# Designing a minibinder against a thioesterase domain-containing protein

The target was a thioesterase domain-containing protein from Pseudomonadota.

Target sequence: MTGEGIIEGETGAQRLMGYVLDVGQGDGRARCHLTVGPGHTNRHGMLHGGIVATLLDNAMGATGSLSRDPGGRHPFLTISLNTQYLGPAREGEALMAVGRITGGGRKIMFIEGELRATADNRLVATATGVFKPLPQPKTEGAA

Starting binder: GPREEWRRLLREFADADDDERFEELFERAWRAYERLEREAPEEAREEAKLFQQLRDALEALRRQR

This is the structural model for those sequences.
Amino acid sequence: MTGEGIIEGETGAQRLMGYVLDVGQGDGRARCHLTVGPGHTNRHGMLHGGIVATLLDNAMGATGSLSRDPGGRHPFLTISLNTQYLGPAREGEALMAVGRITGGGRKIMFIEGELRATADNRLVATATGVFKPLPQPKTEGAA
Amino acid sequence: GPREEWRRLLREFADADDDERFEELFERAWRAYERLEREAPEEAREEAKLFQQLRDALEALRRQR
């Protein structure tokens, strides 16, 4: 699936940070990609922990969205995000976060995420989270 | 079985529409998890992440009030 399900540059945060969402793999799991650049690192050349959390939050929230909307565009609110930082990532590394629904229902969803370096599949971080779907305006063009 | 009961009650909690049922369903899910811990501790360990997420949900939802 080339090009379909790729979401980039839609928000100021996406444009500023340069992460790319992929909701098009057909397995109900969203992926958030980032190649670490100089704007993502702390003063020690390591990927900033806040950006790690952003990648995981986006992949996990979009995974929840895919359960409600095949385009991955159903809005979700992050209620809780617990992140475990397992190893550093440095400038030049390509990273991918992936979400997985672990449970939930109509009002609350439980989702986990993993962030890995794609070259060697090294686990950089994990997260667990609680998410809440928000109302989505009805699309008039659905007919 | 106790694992199926725990999962069912967790689902009911996650489906709850109002605050009164929310707290009641939390207590029932919590008791079901405790029963799972006693009767099938290996299965309870496999569910521990979801149990923590239930606790996180309760804390977050209480603070929104």

All structures and binding effects here were computed, not measured.

## Step 1: A16G/L54A

The binder's loop residue Ala16 grazed target Lys107, and Leu54 in helix 3 grazed target Phe110. Shrinking both was predicted to improve binding, and this design became the parent, the basis for further swaps. Both contacts stayed faint, so they did not explain the gain.

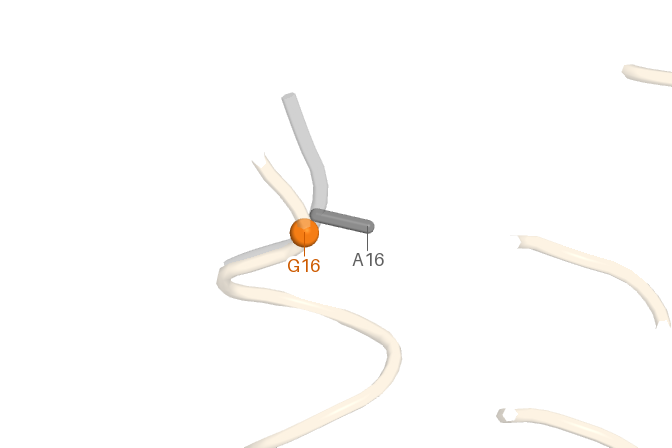
A16G, with the old side chain gray and the new one orange; target residues, blue in close-ups, were too distant to draw. Dashes in these pictures mark polar contacts in a single prediction; the text follows the consensus of the predictions, so the two can differ.

## Step 2: K49H/A57M

In helix 3, Lys49 formed a salt bridge with target Glu112 and touched target Thr128, while Ala57 rested on target Val130. Predicted binding hardly changed, and the parent stayed. His49 kept the Thr128 contact and hydrogen-bonded to Glu112, while Met57 added target Ile79 and Ile108. Extra nonpolar contact may have offset the lost charge pair.

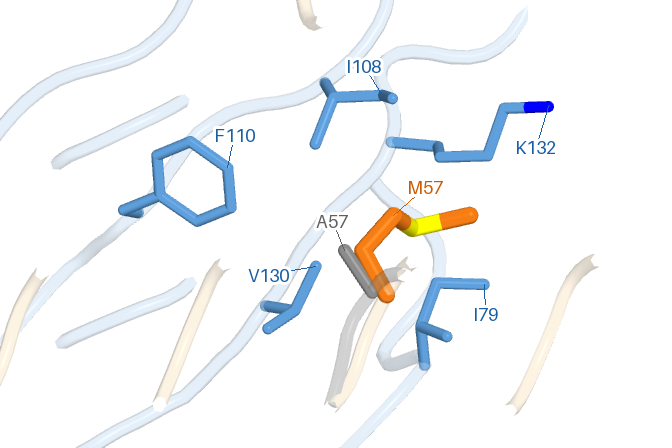
A57M among target Ile79, Ile108, Phe110, Val130 and Lys132.

## Step 3: Q53I

Binder Gln53, in helix 3, lay against the target's Phe110 and Thr128, hydrogen-bonding to its Thr102 and the backbone of its Ile111 and Gly129. Isoleucine was predicted to impair binding severely and was dropped. The binder could no longer be placed reliably. A branched, nonpolar side chain probably suited these polar strand groups poorly.

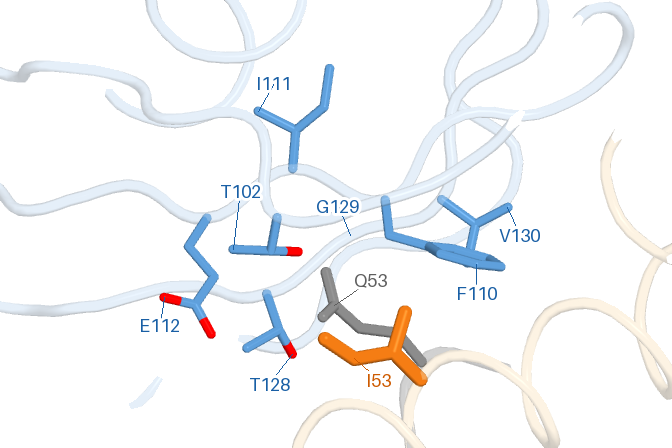
Q53I with target residues including Thr102, Phe110, Ile111 and Gly129.

## Step 4: K49Q/A60L

Binder Lys49 paired with target Glu112, and Ala60, farther along helix 3, brushed target Ile79. These swaps were predicted to impair binding greatly, so the parent stood. Gln49 kept only target Thr128, while Leu60 settled against Ile79 and binder Ala54 against target Phe110. Losing the charge or adding bulk could have been responsible; more nonpolar contact did not ensure a gain.

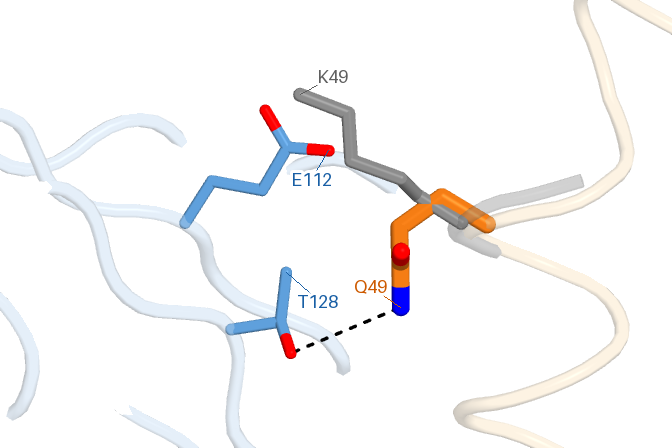
K49Q beside target Glu112 and Thr128.

## Step 5: Q53S

Serine replaced binder Gln53, with its hydrogen bonds to target Thr102, Ile111 and Gly129. The swap was predicted to improve binding and was carried forward. Ser53 touched only target Phe110, as did binder Ala54, while binder Asp15 lost a backbone hydrogen bond to target Arg106. Glutamine's network was thus dispensable in the model. A small polar residue may have let the helix settle closer without pressing nonpolar bulk against polar groups.

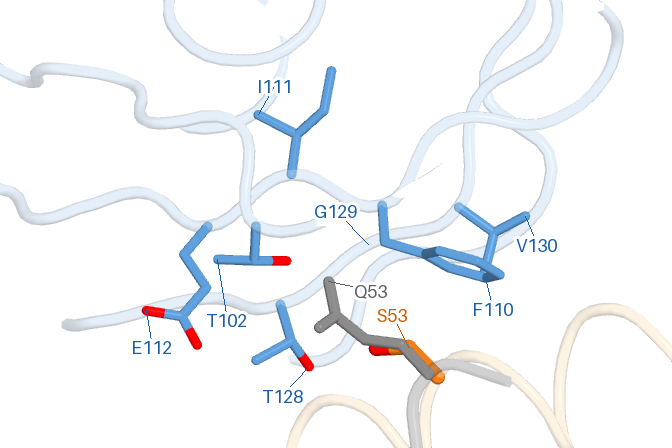
Q53S with target residues including Thr102, Phe110 and Thr128.

## Step 6: F13L/D17A

Phe13 in helix 1 leaned on target Ile108, while the binder's loop residue Asp17 had no lasting partner in this parent. Together the swaps were predicted to impair binding sharply, and neither was kept. Neither new residue held a target contact. Binder Ser53, Asp56 and Ala57 also lost target Phe110, Asn82 and Ile108, respectively. The aromatic ring may have helped seat both helices, although its role was not isolated.

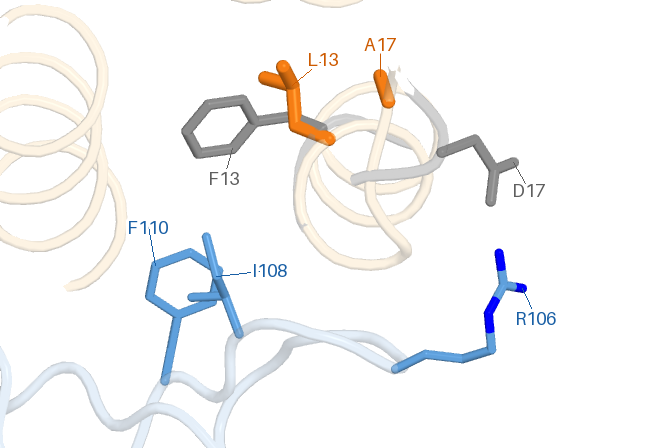
F13L/D17A near target Arg106, Ile108 and Phe110.

## Step 7: S53Q/D56G

In helix 3, Ser53 touched target Phe110 and Asp56 hydrogen-bonded to target Asn82. The pair was predicted to impair binding severely and was discarded. No dependable bound arrangement emerged. The step 1 parent had docked and differed from this design only at position 56, which implicated glycine, at least alongside Gln53. Its flexibility may have weakened the helix.

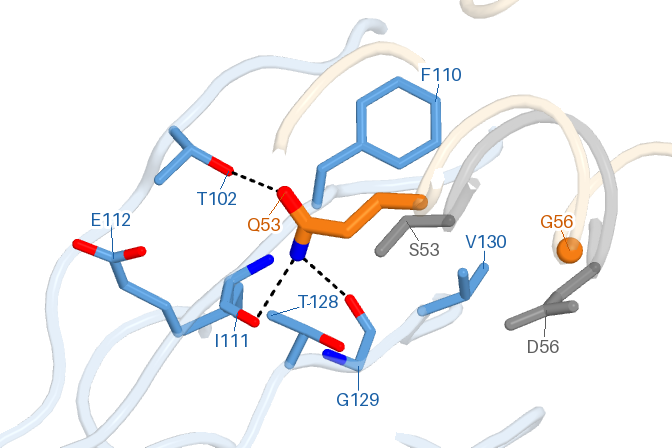
S53Q/D56G with target residues including Thr102, Phe110 and Val130.

## Step 8: L58F

Leu58 in helix 3 had no persistent contact with the target. Phenylalanine there was predicted to improve binding, giving a new parent. Phe58 also lacked a target partner, but binder Leu61 gained target Ile79 and Ile108, while binder Ala57 released Ile108. The benefit was probably indirect, perhaps through a shift in how the helix sat.

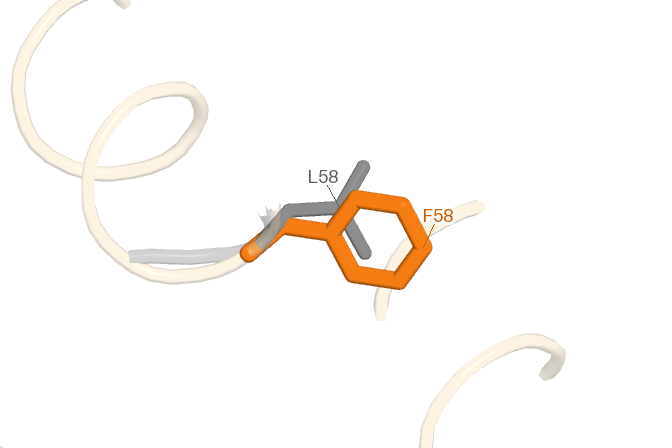
L58F, with no target residue near enough to draw.

## Step 9: A14L/A57V

Ala14 in helix 1 nestled against target Gly104 and Ile108, making backbone-to-backbone hydrogen bonds with target Lys107 and Ile108. Binder Ala57 met target Phe110 and Val130. Enlarging both alanines was predicted to impair binding greatly, and the parent remained. The complex could not be modelled with confidence. Leucine may have forced the backbones apart, though valine could also have contributed.

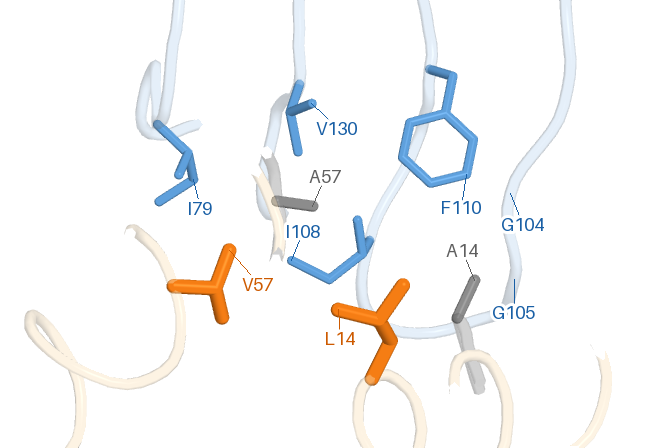
A14L/A57V with target residues including Gly104, Ile108, Phe110 and Val130.

## Step 10: A54F

Binder Ala54 sat against target Phe110. Phenylalanine left predicted binding essentially unchanged and was not adopted. Phe54 met the same target ring and gained no other partner, suggesting that a flat aromatic group fitted but added little.

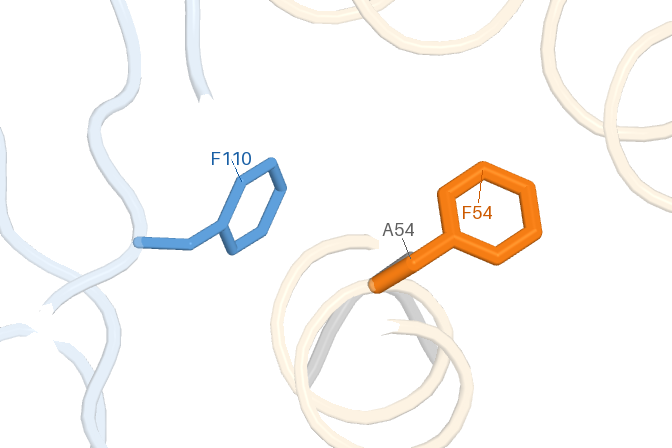
A54F beside target Phe110.

## Step 11: A14L/S53L

Binder Ala14 held the target loop at Lys107 and Ile108, while binder Ser53 touched target Phe110. The two leucines were predicted to impair binding severely and were rejected. The binder's placement became uncertain. Both designs containing Leu14 had now fared badly, but so had nonpolar Ile53 alone, so either swap might have sufficed.

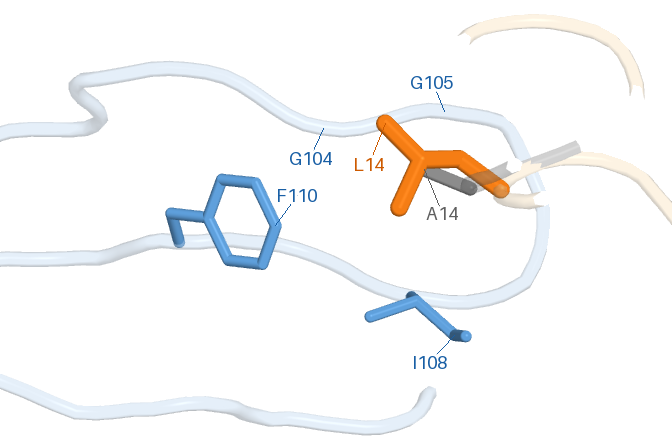
A14L near target Gly104, Gly105, Ile108 and Phe110.

## Step 12: D17Y

In this parent, the binder's loop residue Asp17 formed a salt bridge with target Arg106. Tyrosine was predicted to impair binding, so aspartate stayed. Tyr17 lay against target Lys107 instead, and binder Ala57 lost target Phe110. A neutral ring apparently could not replace a negative charge beside this basic loop.

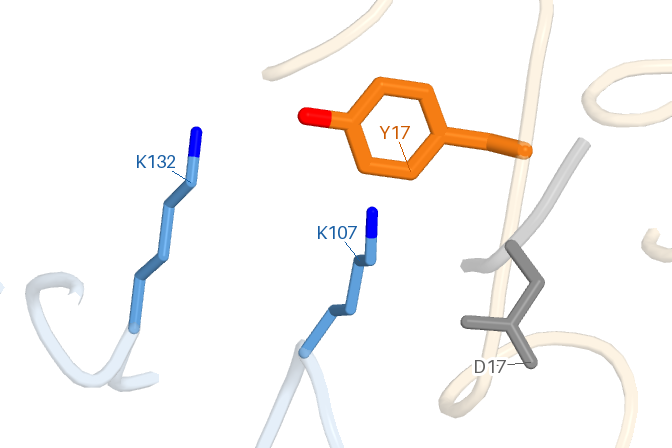
D17Y near target Lys107 and Lys132, with the old binder overlaid on the new pose.

## Step 13: A54I

Isoleucine replaced binder Ala54, which rested on target Phe110. This swap was predicted to impair binding greatly and was set aside. Ile54 only skimmed Phe110, binder Ala57 lost that ring, and binder Asp15 lost its salt bridge to target Arg106. Since phenylalanine had been tolerated, size alone was an unlikely cause. Branching next to the backbone may have disturbed the helix's fit.

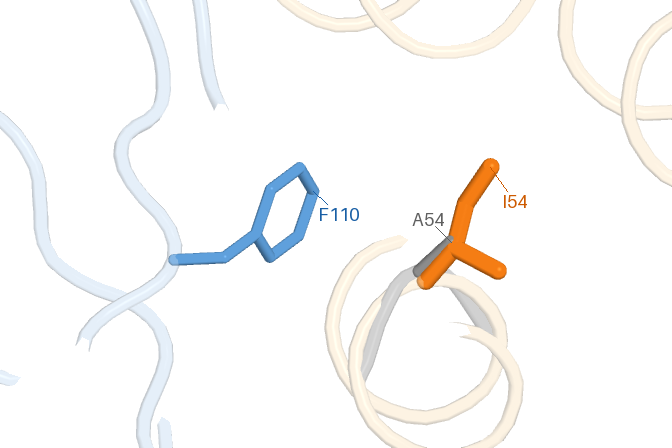
A54I beside target Phe110.

## Step 14: D56T

By now, Asp56 in helix 3 made only glancing contact with target Ser80 and Val130. With threonine, predicted binding was about the same, and the parent was retained. Thr56 just reached Ser80. This peripheral position seemed not to need a charge.

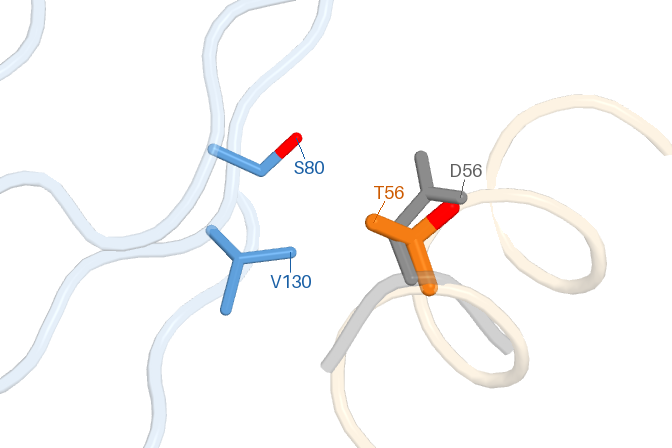
D56T near target Ser80 and Val130.

## Step 15: D15L/A60S

Asp15 in helix 1 lay against target Arg106, forming a salt bridge and hydrogen-bonding to its backbone. Binder Ala60 lightly touched target Ile79. The combination was predicted to impair binding sharply and went no further. No trustworthy docking was found. Removing aspartate's polar interactions was the likelier cause, although the swaps were not tested separately.

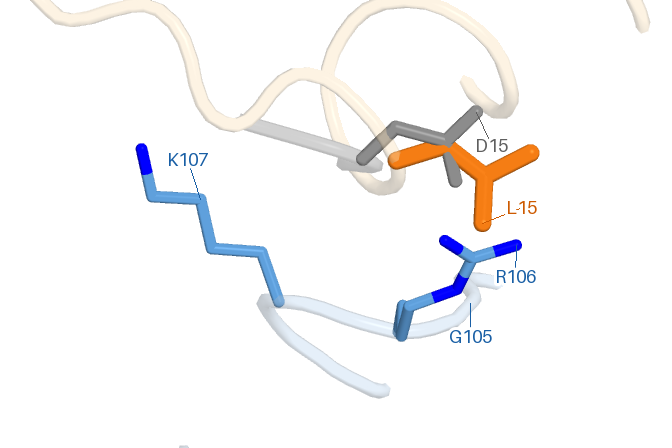
D15L beside target Gly105, Arg106 and Lys107.

## Step 16: L10K/D17A

Leu10 in helix 1 pressed against target Phe110, and binder Asp17 paired with target Arg106. Changing both was predicted to impair binding severely, leaving the parent in place. The binding geometry was unresolved. Placing a charge against a nonpolar patch and removing a salt bridge could each have contributed.

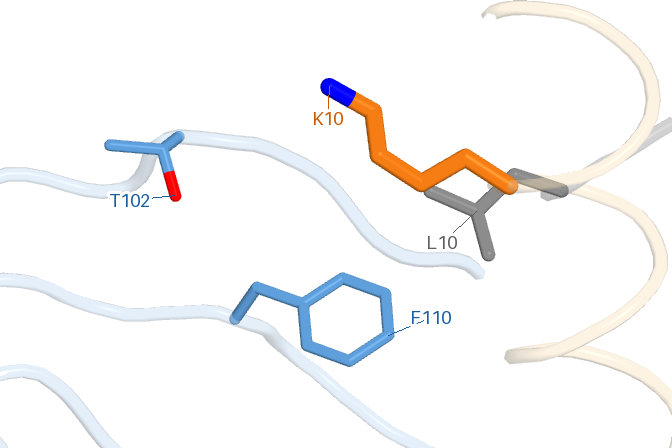
L10K near target Thr102 and Phe110.

## The final design: A16G/Q53S/L54A/L58F

The best design was the parent established in step 8. It had a confidently modelled interface and was predicted to bind far better than the start.

Final binder: GPREEWRRLLREFADGDDDERFEELFERAWRAYERLEREAPEEAREEAKLFQSARDAFEALRRQR

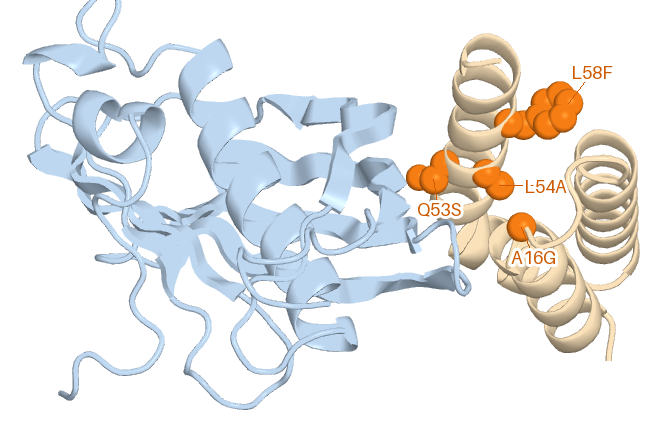
The whole final complex, with the target pale blue, the binder pale orange and the side chains that differ from the start as orange spheres.

## What this target wanted from a binder

The predictions favored nonpolar cover for target Phe110, Ile108, Val130 and Ile79, supplied by binder Leu10, Phe13, Leu50, Ala54, Ala57 and Leu61. At the target's basic loop, they favored a small binder residue, Ala14, for backbone pairing, and the acids Asp15 and Asp17 facing target Arg106. Much of this rested on modelled contacts and paired swaps.

Single swaps in the binder favored small, polar serine at 53, aspartate over tyrosine at 17, and phenylalanine at 58, outside the direct interface. Position 54 accepted alanine or phenylalanine, and 56 accepted aspartate or threonine. The predictions argued against isoleucine at 53 or 54 and, less cleanly, against bulk at 14, glycine at 56, a charge at 10, and removing the ring at 13 or the acid at 15.